User: The target is an archaeal DUF5615 domain-containing protein.
Target sequence: MKFIADENVPLKAIEKLREDMDIKSVIEIKKGMRDLEIVKISSEEKAVIITFDKDFGRLATVSKVKPFGVILLRIQPKSIEYIYKYIKWLIKMNINFNGKLIIARENNIREIKIK
Starting minibinder: DEDDDEDFLFLGGGDNEDYRVSEPNLSKKQLKKLFKDFLEFMESDGGDEEGRELIVIFYNILKNFFKYYIRRNGPDEDVEKLMDQVMKKFEKLQ

Modelled complex:
């Protein structure tokens, strides 16, 4: 499973996550990448988007080109370690991300079908 | 009041498409593995302060997964036994 993290996910957390999963930050590809470009990469490479940006959730539902999947983090970005560990555990749950917007909160996880 | 649904006021609720918010549908195997992994995580007391905080967070998430699994599939002795072990271990850590 491939993941692509939006620029609002700390790069240092992404670096730690690489030991456990196939993940890249958009910063490592191109600075200032627009949201629709990220959606295209997600669709073409079958990579799940990880982002804190609530507007990305709306984009995932209205865009003609659908992302492969989206994880919208609705947690407090308390520290690099907290964000890293939360994502690590979320991925361990082995939720089916394909064609879904996952809304990941501190006490519940919800999903919306986008395909 | 709009619980979790307020986050998606702009998703065009009611326009036509099925943008219904729902809970992840985990299989029996996935849920059992997740409970077992979480029991192991609690055994180490989360490893550090962030891990201990995550124990509380993911305990609540797992309770919801259990509830929705039972609602969808009915009672299941194996899943219920594992969830009981999770609950008992969590209570000891508090």
């Amino acid at each position: 499973m491939k993941f692509i993290a939006d620029e609002n996910v700390p790069l240092k957390a992404i670096e730690k996550l690489r030991e456990d999963m196939d993940i890249k930050s958009v910063i490592e590809i191109k600075k200032g990448m627009r949201d629709l470009e990220i959606v295209k990469i997600s669709s073409e490479e079958k990579a799940v988007i990880i982002t804190f940006d609530k507007d990305f959730g709306r984009l995932a539902t209205v865009s003609k080109v659908k992302p492969f999947g989206v994880i919208l983090l609705r947690i407090q970005p308390k520290s690099i370690e907290y964000i890293y560990k939360y994502i690590k555990w979320l991925i361990k749950m082995n939720i089916n991300f394909n064609g879904k917007l996952i809304i990941a909160r501190e006490n519940n996880i919800r999903e919306i079908k986008i395909k | 009041d709009e619980d979790d649904d307020e986050d998606f006021l702009f998703l065009g609720g009611g326009d036509n498409e099925d943008y219904r918010v729902s809970e992840p549908n985990l299989s029996k195997k996935q849920l059992k593995k997740l409970f077992k992994d979480f029991l192991e995580f609690m055994e180490s007391d989360g490893g550090d302060e962030e891990g201990r905080e995550l124990i509380v967070i993911f305990y609540n998430i797992l309770k919801n997964f259990f509830k929705y699994y039972i609602r969808r599939n009915g009672p299941d002795e194996d899943v219920e036994k594992l969830m009981d072990q999770v609950m008992k271990k969590f209570e000891k850590l508090q």

Advisor: All structures and binding effects here come from computation, not measurement.

User: The first step is L26V+F58Y. Binder loop residue Leu26 touches the target's Ile95, and Phe58, in helix 3, rests on its Tyr86, Trp89 and Met93. How well does the changed binder bind?

Advisor: Probably less well, so the start remains the reference, the best design so far. Val26 loses contact. Tyr58 hydrogen-bonds to the target's Lys85 backbone and keeps Trp89, but leaves Tyr86 and Met93. Lost hydrophobic packing at either position may be responsible.

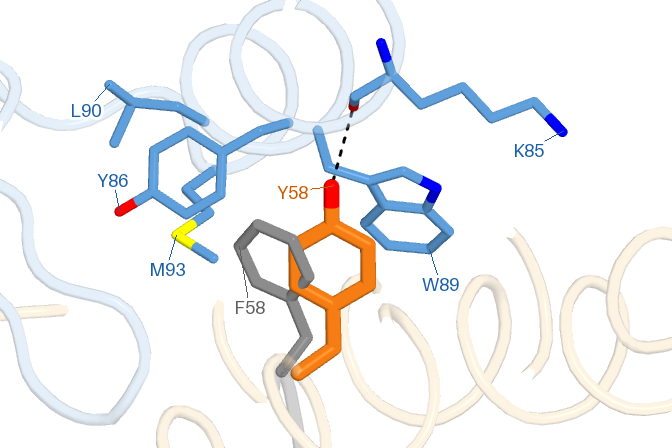
F58Y near target Tyr86, Trp89 and Met93, with the old side chain gray, the new one orange and target residues blue. The close-ups each come from a single predicted structure, whose polar contacts are dashed; some don't hold up in repeat predictions, and the text doesn't count them.

User: In helix 2, Asp37 grazes the target's Trp89 and Phe41 packs against it. Verdict on D37E+F41Y?

Advisor: Neutral, as predicted, so neither is kept. Glu37 only brushes target Trp89 and Lys92, while Tyr41 preserves the aromatic contact with Trp89.

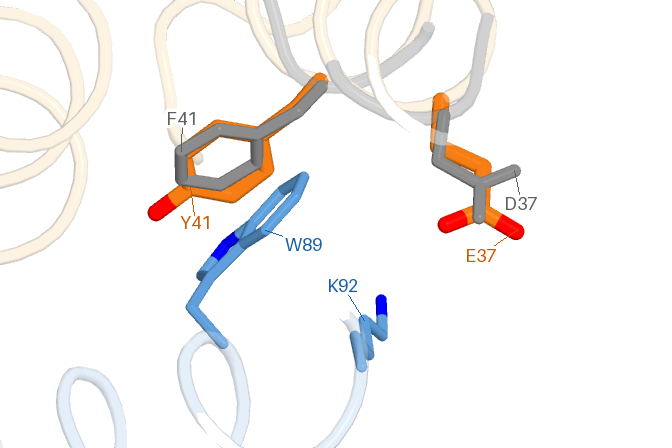
D37E+F41Y beside target Trp89 and Lys92.

User: Pro24, in a loop, touches target Ile95 and Ile109; Asn60, in helix 3, hydrogen-bonds to target Asn107. Is binding worse after P24V+N60R?

Advisor: No, it is predicted to be better, and this becomes the reference. Val24 keeps both isoleucines and adds target Arg110 and Glu111, while Arg60 touches Asn107 without the hydrogen bond. Unlike proline, valine has a backbone NH and favors extended shapes, which may suit the target's strand, though either change could contribute.

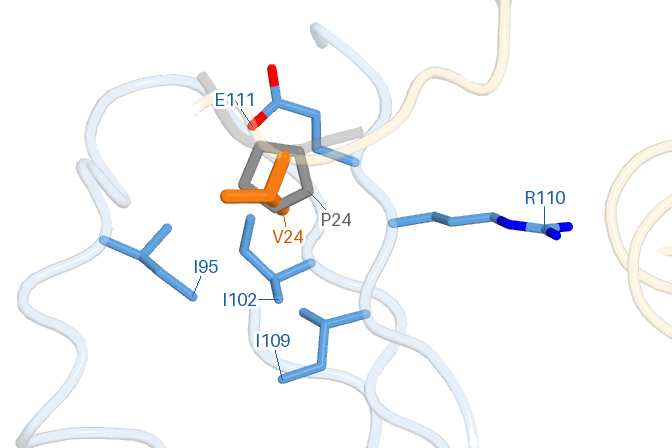
P24V with target Ile95, Ile109, Arg110 and Glu111.

User: In helix 1, Glu6 has no lasting contact and Leu11 skims target Arg58 and Thr61. Does E6D+L11T improve affinity?

Advisor: No, predicted affinity is about equal, and the reference stays. Asp6 forms a salt bridge with target Arg105, and Thr11 loses touch. Exposed salt bridges often add little, since water already stabilizes both charges.

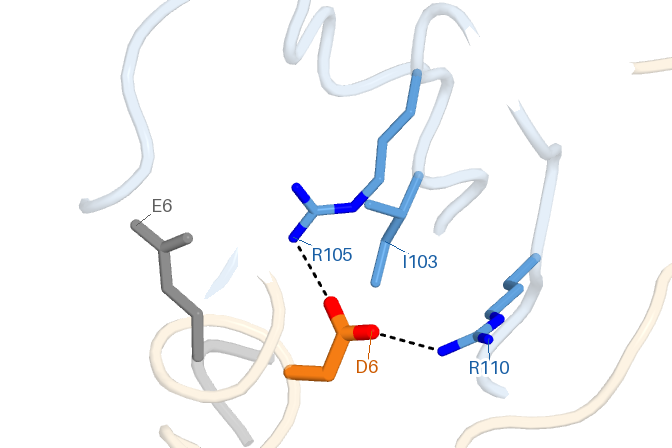
E6D near target Arg105 and Arg110, with the old binder laid onto the new pose.

User: Asp7 lacks a steady partner, while Glu53, in helix 3, touches target Tyr82 and salt-bridges to Lys78. How does D7V+E53L bind?

Advisor: Probably about as well as the reference, which stands. Val7 finds no partner, and Leu53 packs against both target residues, perhaps offsetting the lost charge pair.

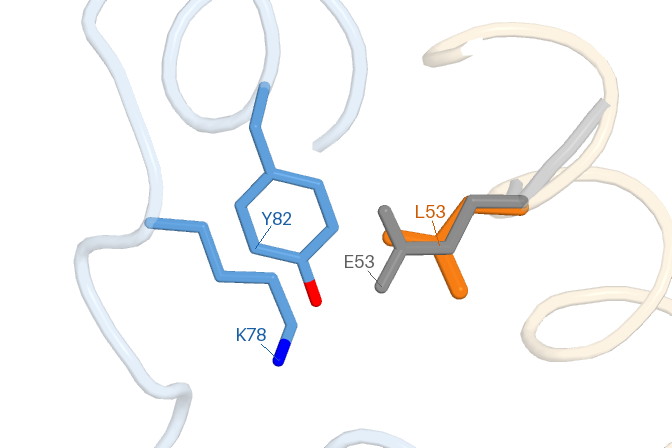
E53L against target Lys78 and Tyr82.

User: Glu6 is free of steady contacts, and Phe65, in helix 3, sits on target Met93 and Ile109. Verdict on E6Y+F65W?

Advisor: Predicted to be detrimental, so both are dropped. Tyr6 reaches target Arg74 and Trp65 adds Ile95, but binder Leu34 and Phe38 leave target Trp89. The larger ring may push helix 2 away, although Tyr6 could share the blame.

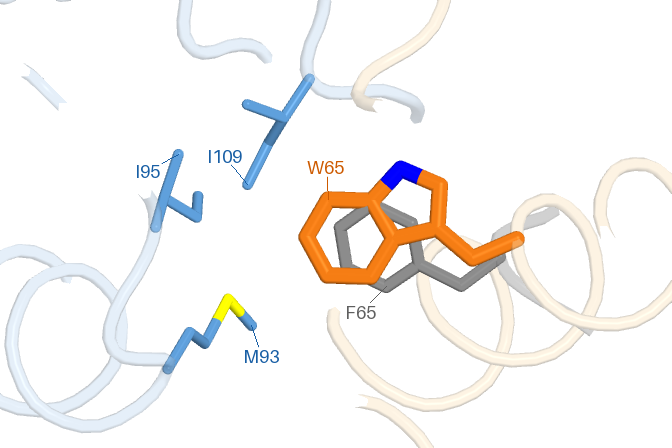
F65W among target Met93, Ile95 and Ile109.

User: Phe10, in helix 1, has no stable contact in the reference, and Arg60 touches target Asn107. Does F10D+R60K make a worse binder?

Advisor: No, it is expected to bind about the same, and is not adopted. Asp10 is also unengaged, and Lys60, another long positive side chain, keeps the Asn107 contact.

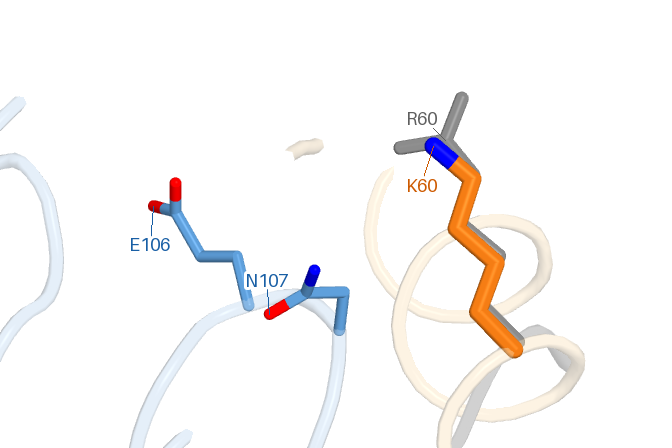
R60K beside target Glu106 and Asn107.

User: Loop residue Asp48 pairs with target Lys85 near the like-charged Glu81. Ile61, in helix 3, packs along target Glu106 through Ile109. Does D48G+I61F give better affinity?

Advisor: No, predicted affinity is far poorer, and the reference holds. Gly48 loses the salt bridge. Phe61 adds target Tyr86 and Met93, but binder Ile57 loses Tyr86 and Phe65 loses Ile109. The ring seems to crowd its neighbors, and glycine may also loosen the loop.

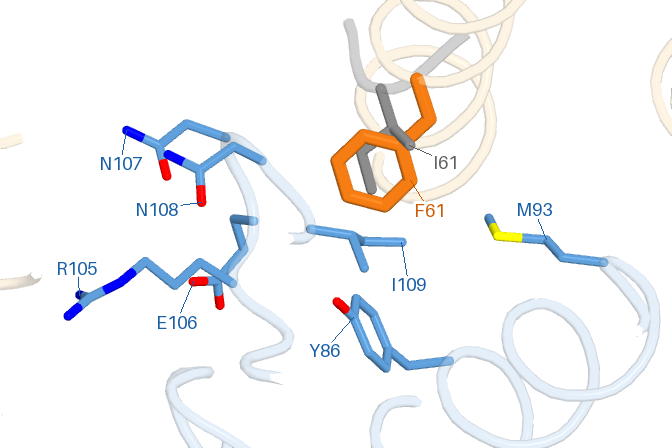
I61F amid target Tyr86, Met93 and Glu106 through Ile109.

User: Again Asp48 pairs with target Lys85, and Phe58 covers Tyr86, Trp89 and Met93. How well does D48A+F58H bind?

Advisor: Probably less well, so it is set aside. Ala48 makes no lasting contact. His58 hydrogen-bonds to target Trp89 but leaves Tyr86 and Met93, and binder Leu34, Phe38 and Phe41 all lose Trp89. As with tyrosine, a more polar ring appears ill-suited here, though the missing salt bridge may matter too.

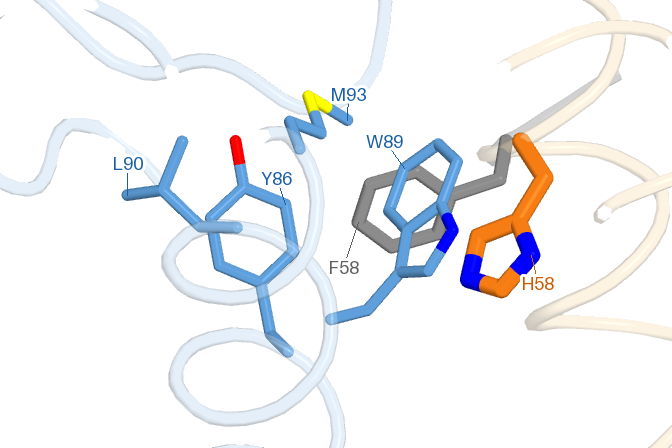
F58H near target Tyr86, Trp89 and Met93.

User: Leu11 lightly touches target Arg58 and Thr61, and Gln30, in helix 2, hydrogen-bonds to the target's Asn94 backbone. Verdict on L11Y+Q30D?

Advisor: Detrimental in the prediction; neither is kept. Tyr11 reaches a hydrophobic patch including target Leu72, Leu101, Ile103 and Ile112, and Asp30 still bonds to Asn94. However, the binder shifts, separating its Phe41 from target Trp89 and breaking its Glu23 salt bridge to Arg110. Local gains may come at the expense of overall fit.

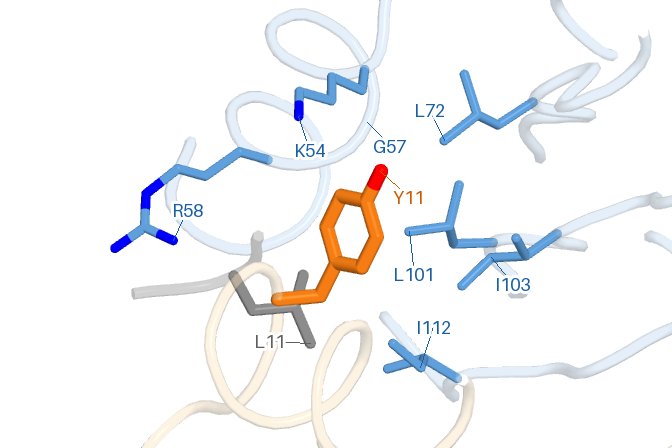
L11Y with target Leu72, Leu101, Ile103 and Ile112.

User: Phe10 has no steady partner, and loop residue Glu23 salt-bridges to target Arg110. Is the binder worse after F10I+E23I?

Advisor: No, it is predicted to bind better and becomes the reference. Ile10 packs against target Lys54, Gly57, Leu72 and Ile103, with a backbone hydrogen bond to Arg58. Ile23 rests on Arg110, which now pairs with binder Asp7, and binder Asp3 and Asn16 gain hydrogen bonds. Isoleucine may settle into a hydrophobic patch that phenylalanine and aspartate do not hold, but neither change is tested alone.

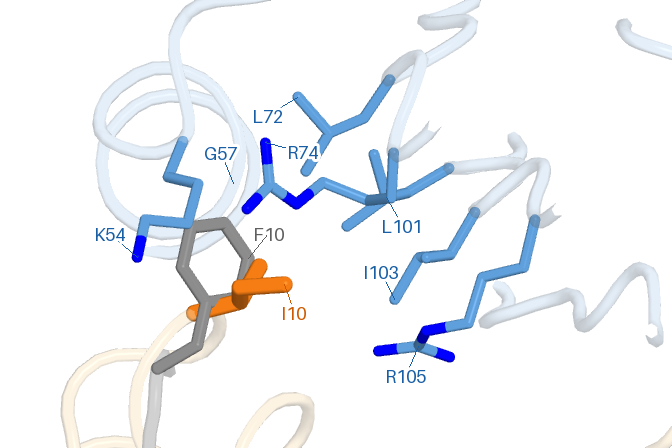
F10I with target Lys54, Gly57, Leu72 and Ile103.

User: In the loops, Ser22 bonds backbone to backbone with target Glu111, and Gly46 grazes target Lys85. Does S22K+G46K raise affinity?

Advisor: No, computed affinity is poorer, so the reference stays. Lys22 keeps the backbone bond and adds a salt bridge to Glu111, while Lys46 has no steady contact. Binder Ile10 loses target Ile103 and Asn16 loses Thr61, which may outweigh the new charge pair.

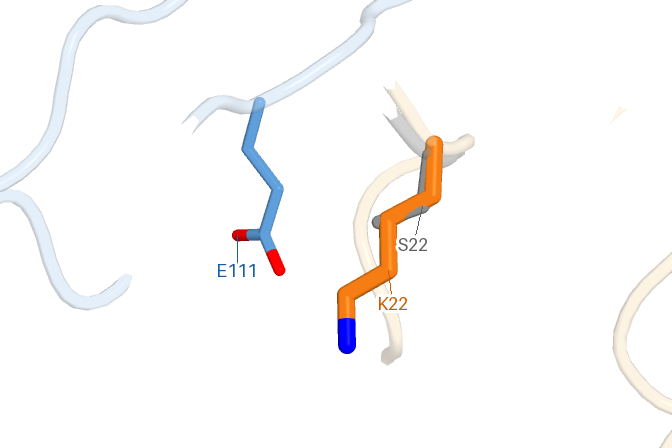
S22K beside target Glu111.

User: In helix 3, Ile57 touches target Tyr82, Tyr86 and Glu106, and Phe65 touches Met93 and Ile109. How does I57V+F65M fare?

Advisor: It probably binds about as well, leaving the reference in place. Val57 gives up only Tyr82, and Met65 keeps both partners. Somewhat smaller side chains seem acceptable here if they stay hydrophobic.

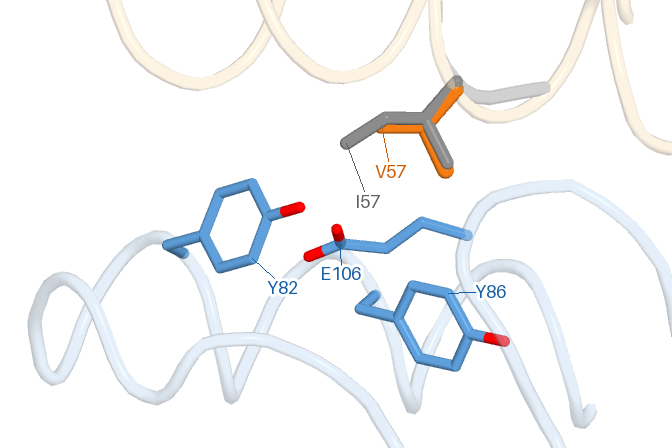
I57V near target Tyr82, Tyr86 and Glu106.

User: Ser22 holds the target's Glu111 backbone, and Ile61 packs against its Glu106, Asn107 and Ile109. Verdict on S22K+I61S?

Advisor: Predicted to be strongly detrimental, and discarded. Lys22 keeps the backbone bond, but Ser61 only brushes Glu106 and Asn107, and helix 1 loses some salt bridges. Serine probably leaves a gap where phenylalanine seemed too bulky, though Lys22 may add to the damage.

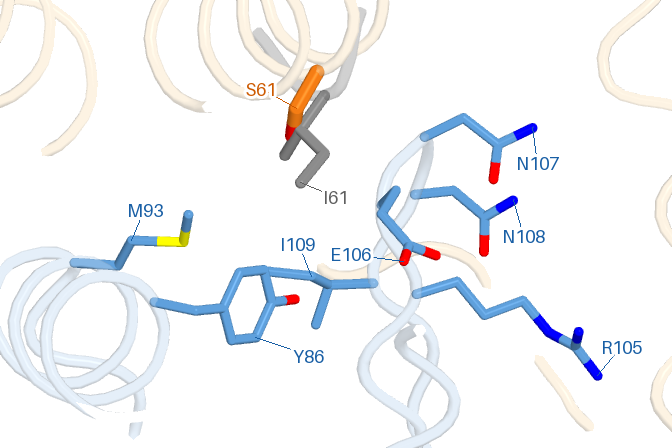
I61S near target Glu106, Asn107 and Ile109.

User: Asp3, in helix 1, salt-bridges to target Arg105 and hydrogen-bonds to Asn108; Ser22 pairs with the Glu111 backbone. Is D3T+S22K worse than the reference?

Advisor: Yes, it is expected to bind worse and is not kept. Thr3 loses both interactions, while Lys22 keeps its backbone bond. Removing an acid from this basic surface could explain the drop, but every design with Lys22 also falls behind, so the cause is uncertain.

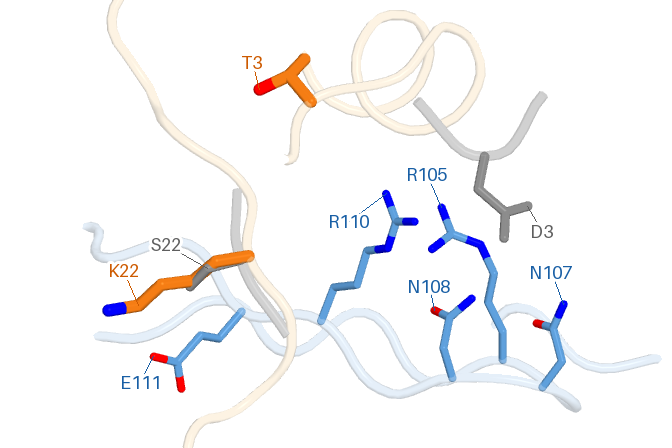
D3T+S22K with target Arg105, Asn108 and Glu111.

User: Leu26 now just skims target Met93 and Ile95, while Leu54, in helix 3, packs against Tyr82, Lys85 and Tyr86. Does L26F+L54S improve affinity?

Advisor: No, modelled affinity is far poorer, and the reference stands. Phe26 packs on target Met93 and Ile109, and Ser54 hydrogen-bonds to Lys85 but abandons both tyrosines. The binder shifts, its Tyr19 and Val21 losing contacts. Serine likely removes a hydrophobic anchor, though Phe26 may also drive the movement.

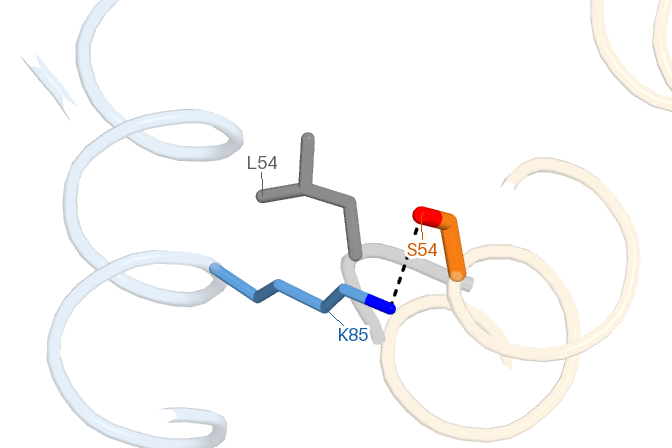
L54S beside target Lys85, with the old binder laid onto the new pose.

User: Loop residue Arg20 brushes target Glu111 and Ile112, and Asn64, in helix 3, touches target Asn108. How well does R20T+N64D bind?

Advisor: Probably less well, so both are dropped. Thr20 remains marginal, and Asp64 salt-bridges to target Arg110. Binder Val24 loses its backbone bond to target Ile109 and Ile10 leaves Lys54, so the new pairing may disturb the neighboring strand contacts.

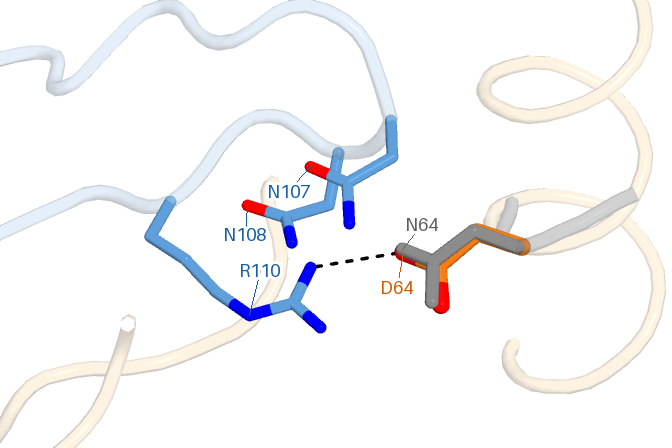
N64D near target Asn108 and Arg110.

User: Gln30 bonds to the target's Asn94 backbone, and Ile57 rests on its Tyr82, Tyr86 and Glu106. Verdict on Q30L+I57N?

Advisor: Strongly detrimental by prediction, so the reference remains. The binder cannot be placed reliably, leaving its contacts unknown. Leucine's side chain cannot hydrogen-bond, and asparagine lacks the hydrophobic character that valine preserved at position 57; either could matter.

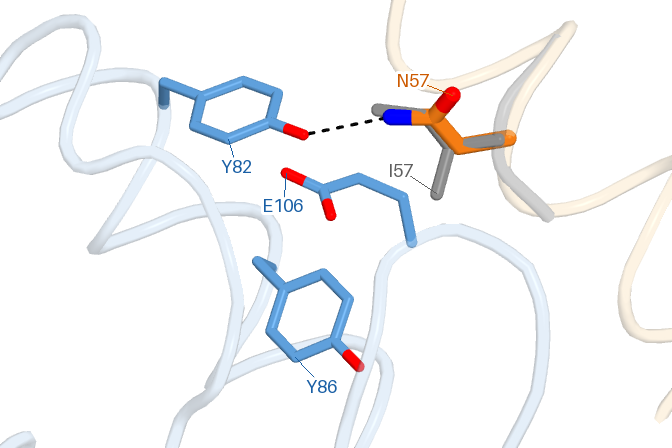
I57N with target Tyr82, Tyr86 and Glu106.

User: Which design is best overall, and what does this target want?

Advisor: The best carries F10I+E23I+P24V+N60R and is predicted, with a confidently modelled interface, to bind far better than the start: DEDDDEDFLILGGGDNEDYRVSIVNLSKKQLKKLFKDFLEFMESDGGDEEGRELIVIFYRILKNFFKYYIRRNGPDEDVEKLMDQVMKKFEKLQ

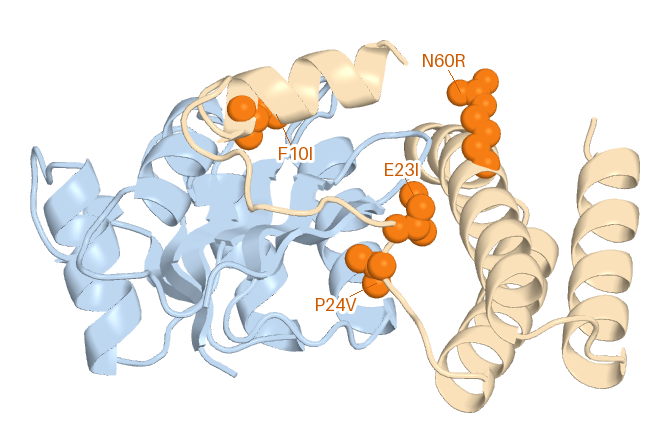
The final complex, with the target pale blue, the binder pale orange and side chains that differ from the start as orange spheres.

The predictions favor a closely fitted hydrophobic face on helix 3: leucine at 54, isoleucine or valine at 57, phenylalanine at 58, isoleucine at 61, and phenylalanine or methionine at 65. These cover target Tyr82, Tyr86, Trp89, Met93 and Ile109, with binder Leu34, Phe38 and Phe41 also gathered around Trp89.

They also favor binder Ser22 and Val24 bonding backbone to backbone with target Glu111 and Ile109, Ile23 on target Arg110, and Ile10 against target Leu72 and Ile103. Acidic residues early in helix 1 complement target Arg74, Arg105 and Arg110, though an extra salt bridge is no guarantee of improvement.

With the caveat that changes come in pairs, the predictions argue against polar replacements at 54, 57, 58 and 61, extra bulk at 11, 61 and 65, lysine at 22, and new contacts that displace existing packing.